The target was a heavy-metal-associated domain-containing protein from Actinomycetes, possibly just one domain of it: MTEQQHSDPPAVEQAEETGQVQTTKVVVSGMTCGHCTSAVTEELKEVPSVLEVRIDNLVAGGDTDVFVDSDGPLDLEAARAAVEEAGYTATI

The starting binder was an antibody Fv: VH: QVQLVQSGAEVKKPGASVKVSCKAFGYTFTDHGIHWVRQAPGQGLEWVGWIFPGLGTTRYAQKFQGRVTMTRDTSISTAYMELSRLRSDDTAVYYCARLHRGTPFSFDSWGQGTMVTVSS VL: DIQMTQSPSSVSASVGDRVTIACQASQYISSYLNWYQQRPGKAPQLLIYAASNLQSGVPSRFSGSGSGTDFTLTINSLQPEDFATYYCQQLYKLPLTFGGGTKLEIK

In silico complex, binder last:
Amino acid sequence: MTEQQHSDPPAVEQAEETGQVQTTKVVVSGMTCGHCTSAVTEELKEVPSVLEVRIDNLVAGGDTDVFVDSDGPLDLEAARAAVEEAGYTATI
Amino acid sequence: QVQLVQSGAEVKKPGASVKVSCKAFGYTFTDHGIHWVRQAPGQGLEWVGWIFPGLGTTRYAQKFQGRVTMTRDTSISTAYMELSRLRSDDTAVYYCARLHRGTPFSFDSWGQGTMVTVSS
Amino acid sequence: DIQMTQSPSSVSASVGDRVTIACQASQYISSYLNWYQQRPGKAPQLLIYAASNLQSGVPSRFSGSGSGTDFTLTINSLQPEDFATYYCQQLYKLPLTFGGGTKLEIK
Repeated sequence: MTEQQHSDPPAVEQAEETGQVQTTKVVVSGMTCGHCTSAVTEELKEVPSVLEVRIDNLVAGGDTDVFVDSDGPLDLEAARAAVEEAGYTATI
Repeated sequence: QVQLVQSGAEVKKPGASVKVSCKAFGYTFTDHGIHWVRQAPGQGLEWVGWIFPGLGTTRYAQKFQGRVTMTRDTSISTAYMELSRLRSDDTAVYYCARLHRGTPFSFDSWGQGTMVTVSS
Repeated sequence: DIQMTQSPSSVSASVGDRVTIACQASQYISSYLNWYQQRPGKAPQLLIYAASNLQSGVPSRFSGSGSGTDFTLTINSLQPEDFATYYCQQLYKLPLTFGGGTKLEIK
């Protein structure tokens, strides 16, 4: 039975909130074309911890859902700044 | 106790490649990114890139894009950095580090460093 | 890329002195700044994270302050073991970048 403690849920990992992939929806206003989505994607990928950025459905001139996968919690301040650097406005 | 243990020193000729390993202990390897940082003799610290071992996702500093490859073997909790087409200005100590925002889970998040010397 | 400028590049001080090291980012980085100590021949070690939070096990004579672009590491009552090089590092935007370092010499 001593070898089975490796399979038990370790309380230490469950008490911590880091190191898991999280997906955050960032609503981005004002994008109109594929060049706009590429600019936002490239800026968001420079935020440390960002693994992947997905935009499935561009809403031209309106609010577009941007999904960001990150190593742990997404830094919302940095993500907003990245969207603003690309020329758009984020609502998180 | 988080611990990162790196492979030993390497001496290489210009044009060769080097692969440095970084074995992780004391935490769930796939849950945290591993960063690589180098330091030329007598110089400051330079970020090379990072890998997220859980997914294998990598990001490299533009300076190293096309010459560096970061990989991992999750079965042995080991990250690797391979640098190709070596030149004399690649001579440096190469560190792996687990850098975590906010509250770190262990006190020690840097490997001991691997000296890579590139000379004719 | 965010450039990190440290000053001074070196400082000589006596045991018991108060030493202040400055770090300036070329653009806004919020409080996403770490301070490291590196002793000769050793890997860097984290002292301060998120500008002002003391890493576990680091003596309370170390403190950090600042946000935005201007940051300071302060060592109160300098001890002989504080002989080292100190680096700031931003964790706001890739590529991660470090200051040029401040070598602290004890006289």

The antibody sat on a largely acidic site, covering the target's E43 to L51 stretch, the loop and helix from D71 to A78, and nearby V21. The heavy chain (HC) covered V21, S49 to L51 and D71, while the light chain (LC) met E43, E46, P48, D75, E77 and A78. Binder residues carry an HC or LC label below, and unlabelled ones belong to the target. Numbering runs sequentially along each chain and follows no antibody scheme.

All structures and binding outcomes here were predicted by computer, with nothing measured. Each trial was built on the best design so far, which I call the baseline.

## Trial 1: HC H32S/R59V, LC Y92M

Honestly, the HC H32S/R59V plus LC Y92M mutant looked like a step backward in predicted binding. HC R59 had hydrogen-bonded to the backbone of V50 and L51, LC Y92 had rested against A78, and HC H32 had only grazed D71. The mutant could not be placed reliably on the target. Valine cannot supply arginine's side-chain hydrogen bonds, which was a plausible cost, though any of the mutations could have contributed.

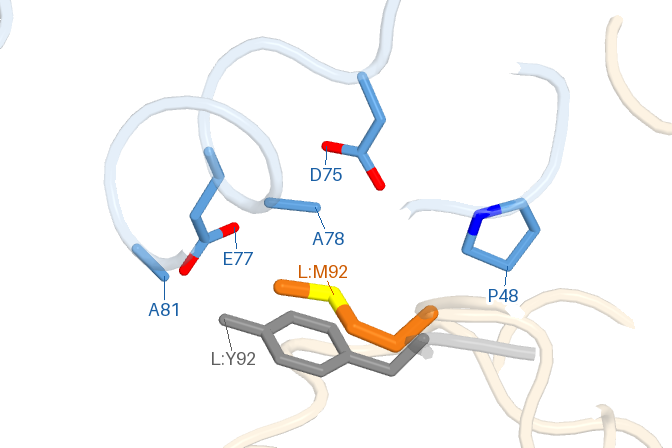
LC Y92M is overlaid on the baseline pose, with the old side chain gray, the new one orange, and target residues including E77, A78 and A81 blue. In every panel, a dashed line is a polar contact in that particular model; the discussion ignores those that don't recur across predictions.

## Trial 2: HC F52Y, LC Y28S

The computed binding call for HC F52Y with LC Y28S was a loss. HC F52 had nestled against V21, L51 and D71, and LC Y28 had both touched and hydrogen-bonded to E77. No convincing pose emerged afterward. The added hydroxyl may have suited the greasy V21 and L51 patch poorly, or serine may have been too short to reach E77.

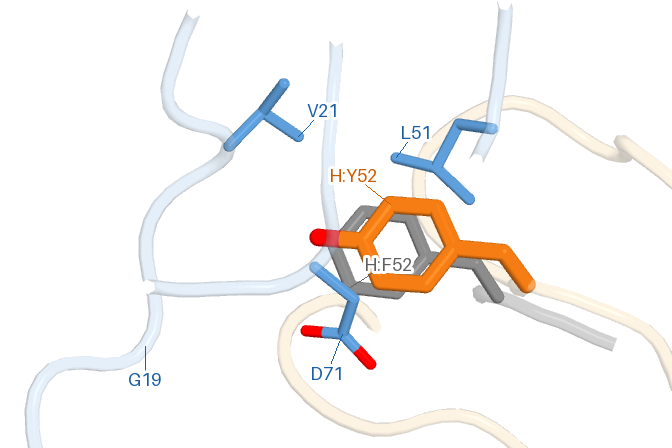
HC F52Y is shown with target G19, V21, L51 and D71.

## Trial 3: LC K93Y

Due to LC K93Y, the predicted interaction was undermined. The lysine had formed salt bridges with E43 and E46 and lain against E46, whereas the tyrosine mutant had no dependable binding mode. Since this was a lone mutation, it suggested fairly directly that this acidic helix favored a positive partner over a neutral ring.

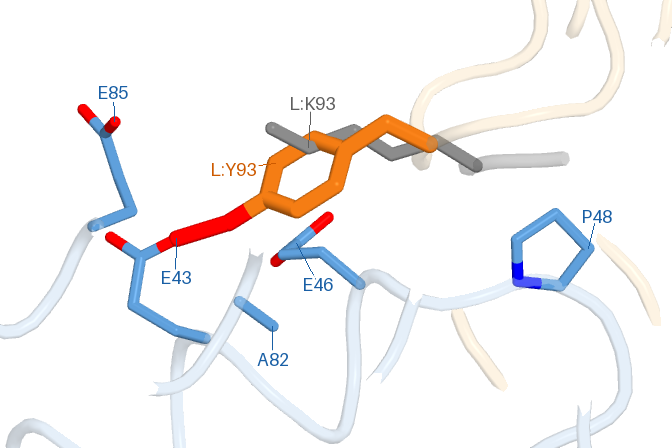
LC K93Y is shown near target E43, E46 and P48.

## Trial 4: HC T28R/R59E/R101V

The HC T28R/R59E/R101V mutant looked like a setback in the model. Neither HC T28 nor HC R101 had held a steady contact, while HC R59 had bonded to the target's backbone. The new pose was uncertain. Glutamate cannot donate hydrogen bonds as arginine does, and the set also made the binder more negative against an acidic surface, so either effect may have hurt.

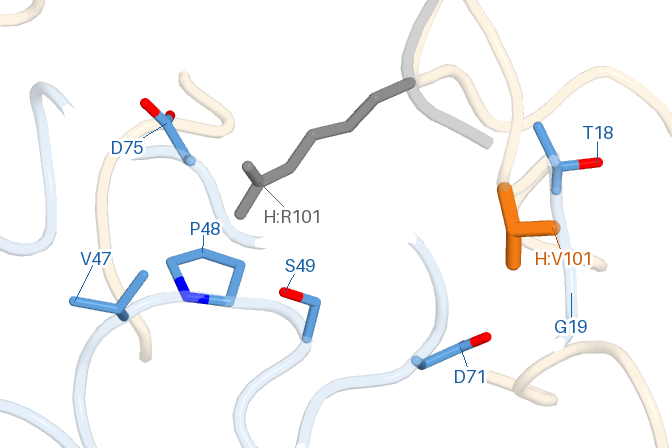
HC R101V is laid onto the baseline pose with target residues including S49, D71 and D75.

## Trial 5: HC T30R/F52R/R59S

For HC T30R/F52R/R59S, the binding prediction came back as a loss. HC T30 had made no lasting contact, but the other mutations removed both the ring against V21 and L51 and the arginine bonding to V50 and L51. With no trustworthy pose to inspect, I could only infer that extra positive charge did not make up for disrupting that patch.

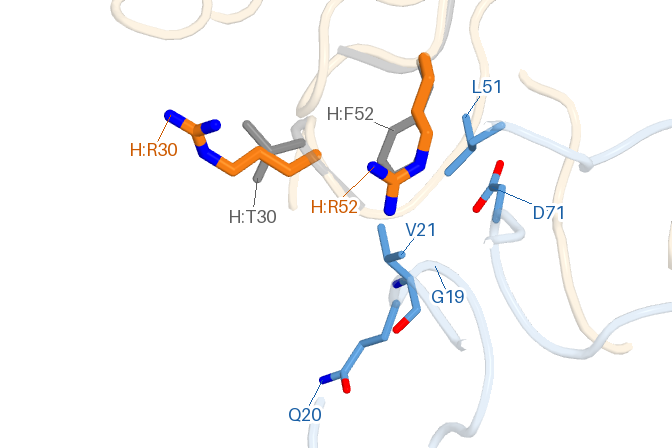
HC F52R and HC T30R are overlaid on the baseline pose near target Q20, V21, L51 and D71.

## Trial 6: HC P104R, LC S31K/L94W

With HC P104R and LC S31K/L94W, the modelled interaction weakened. Of these positions, only LC L94 had steadily engaged the target, lying against E46 and P48 and sharing a backbone-to-backbone hydrogen bond with E46. Tryptophan may have been too bulky for that close approach, but the mutant's placement was unresolved and the other mutations could not be ruled out.

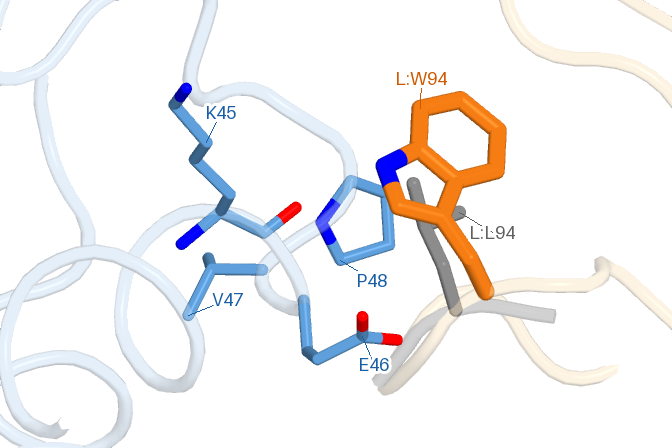
LC L94W is shown beside target K45, E46, V47 and P48.

## Trial 7: HC R101L

Frankly, HC R101L looked like a step down in predicted binding. The arginine had no stable target contact, yet replacing it left the antibody without a clear pose. The contacts did not explain this, although longer-range attraction to the acidic site was one possibility.

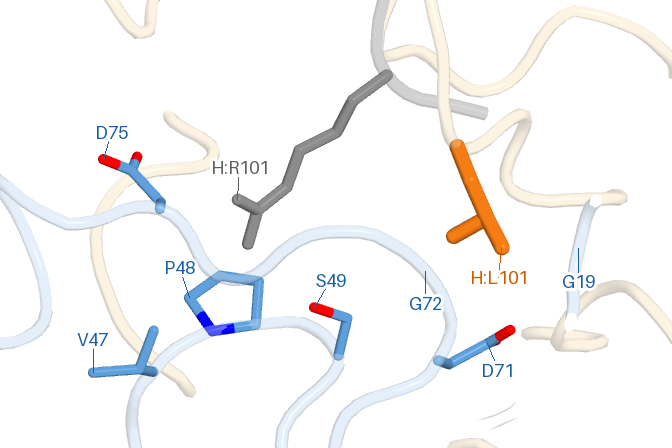
HC R101L is shown with target residues including P48, S49, D71 and D75.

## Trial 8: HC R59L

The predicted call for HC R59L against the target was a loss. Leucine could not reproduce the arginine's hydrogen bonds to the V50 and L51 backbone, and no reliable complex emerged. This isolated a position already changed to valine, glutamate and serine in unsuccessful combinations. All those results fitted a need for a long hydrogen-bond donor, even beside hydrophobic L51.

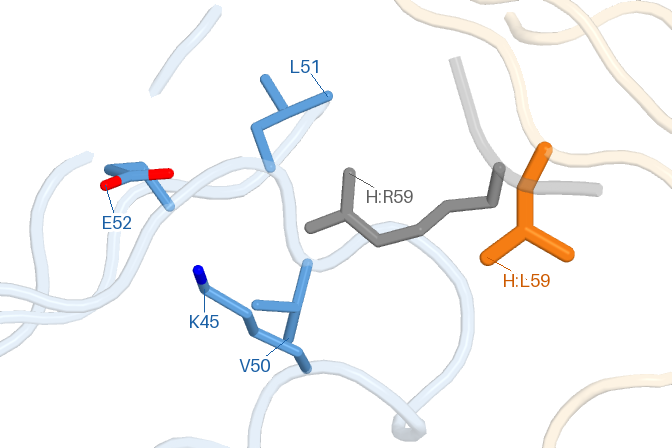
HC R59L is shown with target K45, V50, L51 and E52.

## Trial 9: HC L55P, LC L96Y

Due to HC L55P and LC L96Y together, the computed interaction suffered. HC L55 had leaned on V21 and LC L96 had just brushed P48, while the mutant's contacts could not be assigned. Proline might have distorted CDR-H2, or tyrosine might have crowded P48.

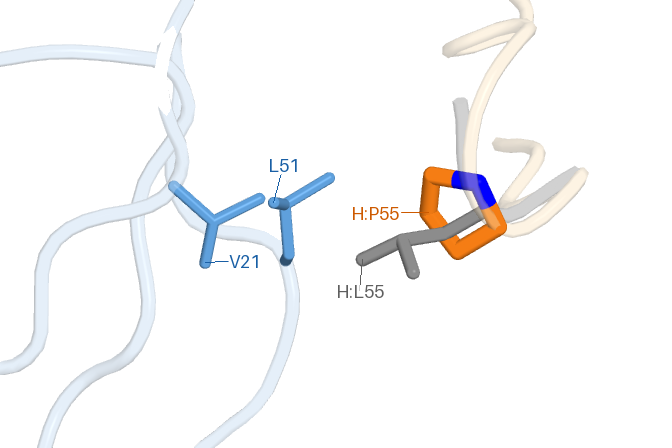
HC L55P is superimposed on the baseline pose beside target V21 and L51.

## Trial 10: HC D31N/L99R

Honestly, the HC D31N/L99R mutant looked like a large improvement in predicted binding. HC L99 had made no steady contact, but the arginine lay against S49 and D71, formed a salt bridge with D71 and hydrogen-bonded to its backbone. The pose shifted, bringing HC T103 onto D75 and HC F105 onto P48.

HC position 31 stayed peripheral, skimming Q20 and D71 as aspartate and T18, G19 and D71 as asparagine. The arginine seemed the likelier driver, though removing a negative charge near D71 could also have helped. Both mutations went into the new baseline.

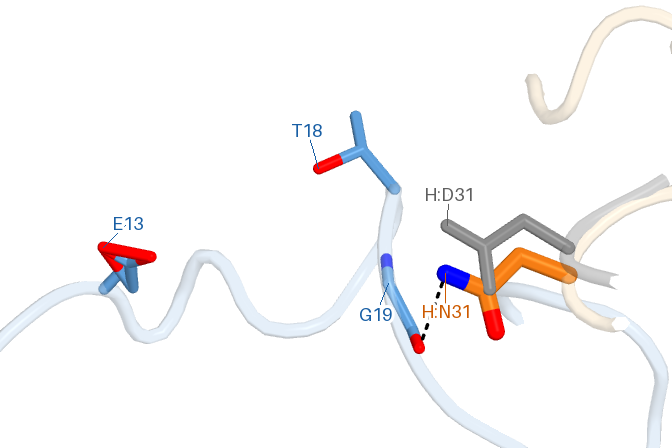
HC D31N is shown with target E13, T18 and G19.

## Trial 11: LC Y92F

The modelled binding call for LC Y92F was a gain. Tyrosine had contacted A78, while phenylalanine lay across E77, A78 and A81. Dropping the hydroxyl probably let the ring settle more fully onto the helix, where small alanines offered a nonpolar surface. The mutation was carried forward.

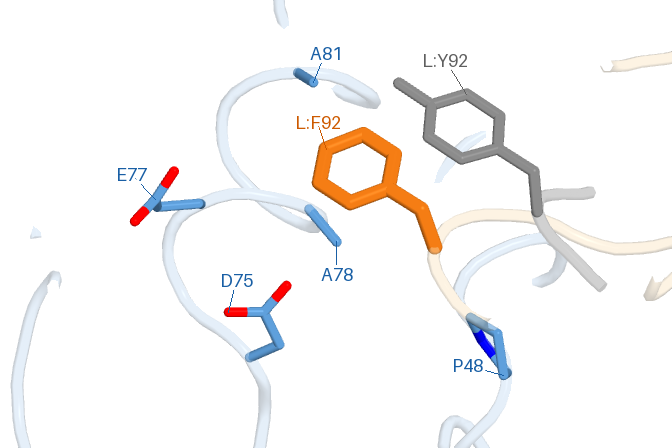
LC Y92F is shown with target residues including E77, A78 and A81.

## Trial 12: HC F52N/R101L/T103H

Due to HC F52N/R101L/T103H, the predicted interaction was badly undermined. The pose moved, and HC N52 kept L51 and hydrogen-bonded to D71 but lost the ring's packing against V21 and D71. In this baseline HC R101 had touched D71 and G72 and formed a salt bridge with D71, of which leucine kept only the D71 packing. HC T103 had by now rested on P73, whereas histidine found no steady partner. Lost packing and lost charge pairing probably added up.

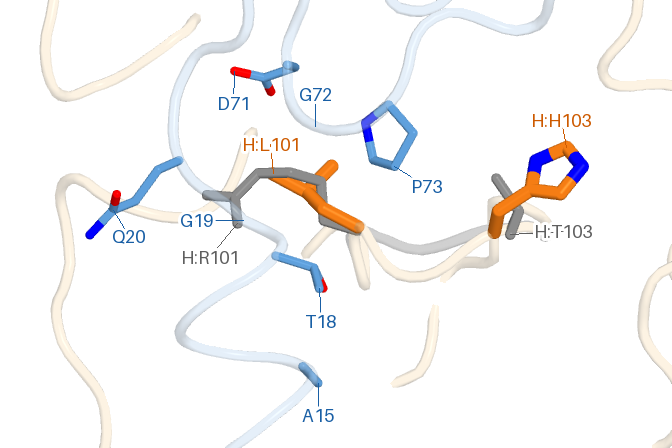
HC R101L and HC T103H are shown with target residues including D71, G72 and P73.

## Trial 13: LC Y32K/L94K

The LC Y32K/L94K mutant looked like a big step backward in the prediction. LC Y32 had lain against D75, and LC L94 had held E46 and P48. Lysines near those acids might sound attractive, but the mutant had no well-defined pose. Charge apparently could not substitute for fit at one or both positions.

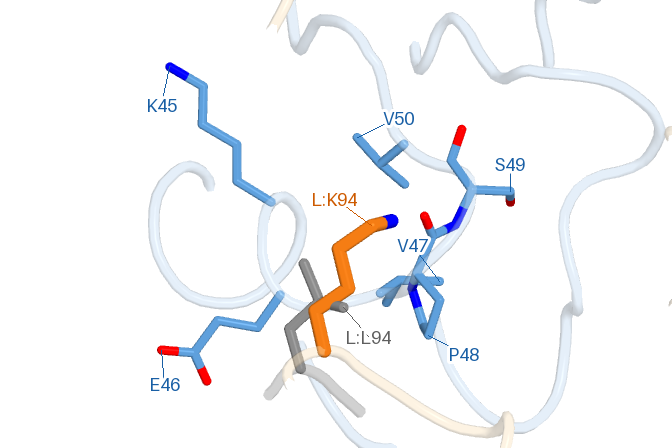
LC L94K is laid onto the baseline pose beside target K45 through V50.

## Trial 14: HC R99T, LC S30R

The computed call for HC R99T with LC S30R was a heavy loss. LC R30 traded serine's hydrogen bond to E77 for salt bridges with D75 and E77, plus packing against E77. However, HC T99 gave up the arginine's D71 salt bridge and S49 contact. As the pose shifted, the hydrogen bonds from HC G33 to D71 and LC Y28 to E77 disappeared, along with HC W50's contact with S49. This supported an anchoring role for HC R99, although LC R30 might itself have pulled the antibody out of position.

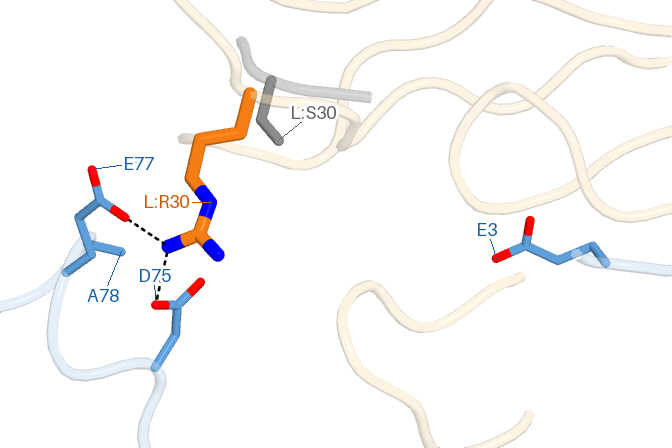
LC S30R is shown with target E3, D75, E77 and A78.

## Trial 15: HC H100N/P104G, LC L94N

With HC H100N/P104G and LC L94N, the predicted interaction was reinforced. Neither HC position had a steady target contact before or after, and LC N94 preserved leucine's backbone bond to E46 and its packing against E46 and P48. The gains appeared elsewhere: HC R99 hydrogen-bonded to S49, LC S30 pressed against E77, and LC Y32 bonded to the E77 backbone. A subtle loop adjustment may have been responsible, but the contacts did not single out a mutation. All three joined the baseline.

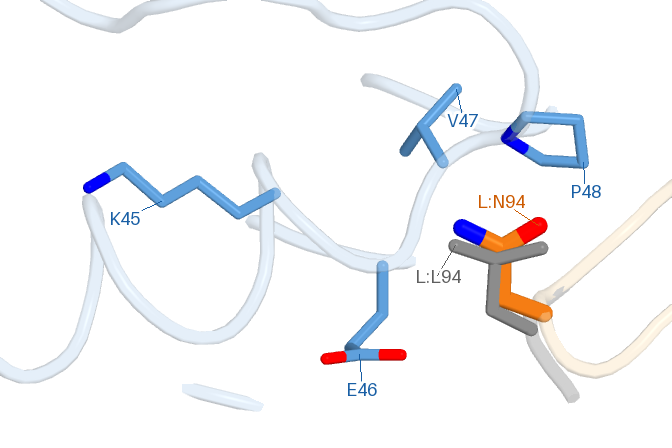
LC L94N is shown beside target K45, E46, V47 and P48.

## Trial 16: HC H32Y, LC Y28N

Honestly, HC H32Y with LC Y28N looked like a step backward for modelled binding. HC position 32 only grazed D71 either way, while LC N28 lost tyrosine's hydrogen bond to E77, probably for lack of reach. HC N31 also left Q20 to touch T18 and bond to its backbone, and HC R99 lost its hydrogen bond to S49. Either mutation could have carried the cost, and neither was kept.

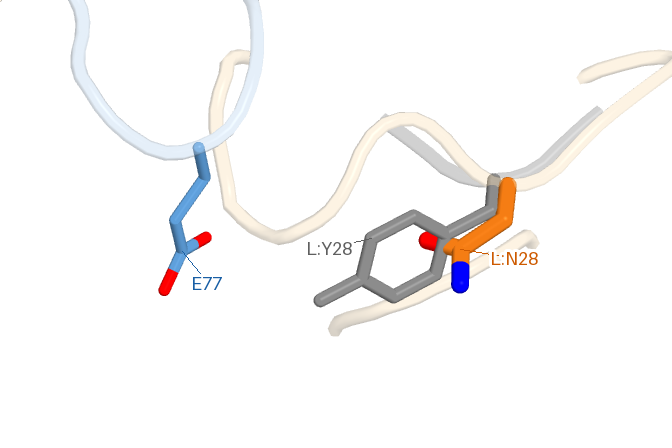
LC Y28N is shown with target E77.

## The resulting design and what the target favored

The best design came from trial 15 and carried HC D31N/L99R/H100N/P104G and LC Y92F/L94N. It was predicted to bind far better than the start, with a confidently modelled interface.

Its sequence was: VH: QVQLVQSGAEVKKPGASVKVSCKAFGYTFTNHGIHWVRQAPGQGLEWVGWIFPGLGTTRYAQKFQGRVTMTRDTSISTAYMELSRLRSDDTAVYYCARRNRGTGFSFDSWGQGTMVTVSS VL: DIQMTQSPSSVSASVGDRVTIACQASQYISSYLNWYQQRPGKAPQLLIYAASNLQSGVPSRFSGSGSGTDFTLTINSLQPEDFATYYCQQLFKNPLTFGGGTKLEIK

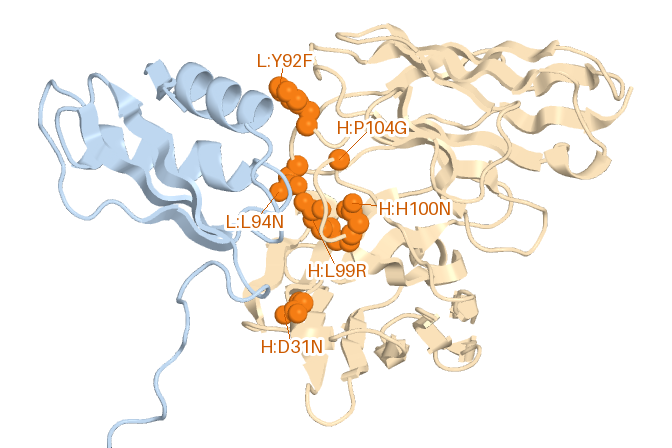
The whole final complex is shown with the target pale blue, the binder pale orange, and side chains that differ from the start as orange spheres.

The predictions favored long, positive side chains at specific places: HC R99 at D71 and S49, LC K93 at E43 and E46, and HC R59 at the target backbone, ultimately that of K45 and V50. Aromatic rings supplied much of the packing, with HC W50 and HC F52 around L51, HC F105 on P48, and LC F92, preferred over tyrosine, on A78 and A81. LC Y28, LC S30 and LC Y32 offered hydrogen bonds to E77. Backbone bonds from HC G33 and LC position 94 completed the interface, and the latter accommodated either leucine or asparagine.

The clearest things to avoid were replacing HC R59 or HC R101 with leucine, or LC K93 with tyrosine, since each lowered predicted binding alone. Evidence against changing HC F52, shortening HC R99 or LC Y28, or putting tryptophan or lysine at LC position 94 came only from combinations. Acidic as the site was, adding positive residues did not reliably help: the predictions favored charge that reached a partner while leaving the surrounding packing and hydrogen bonds intact.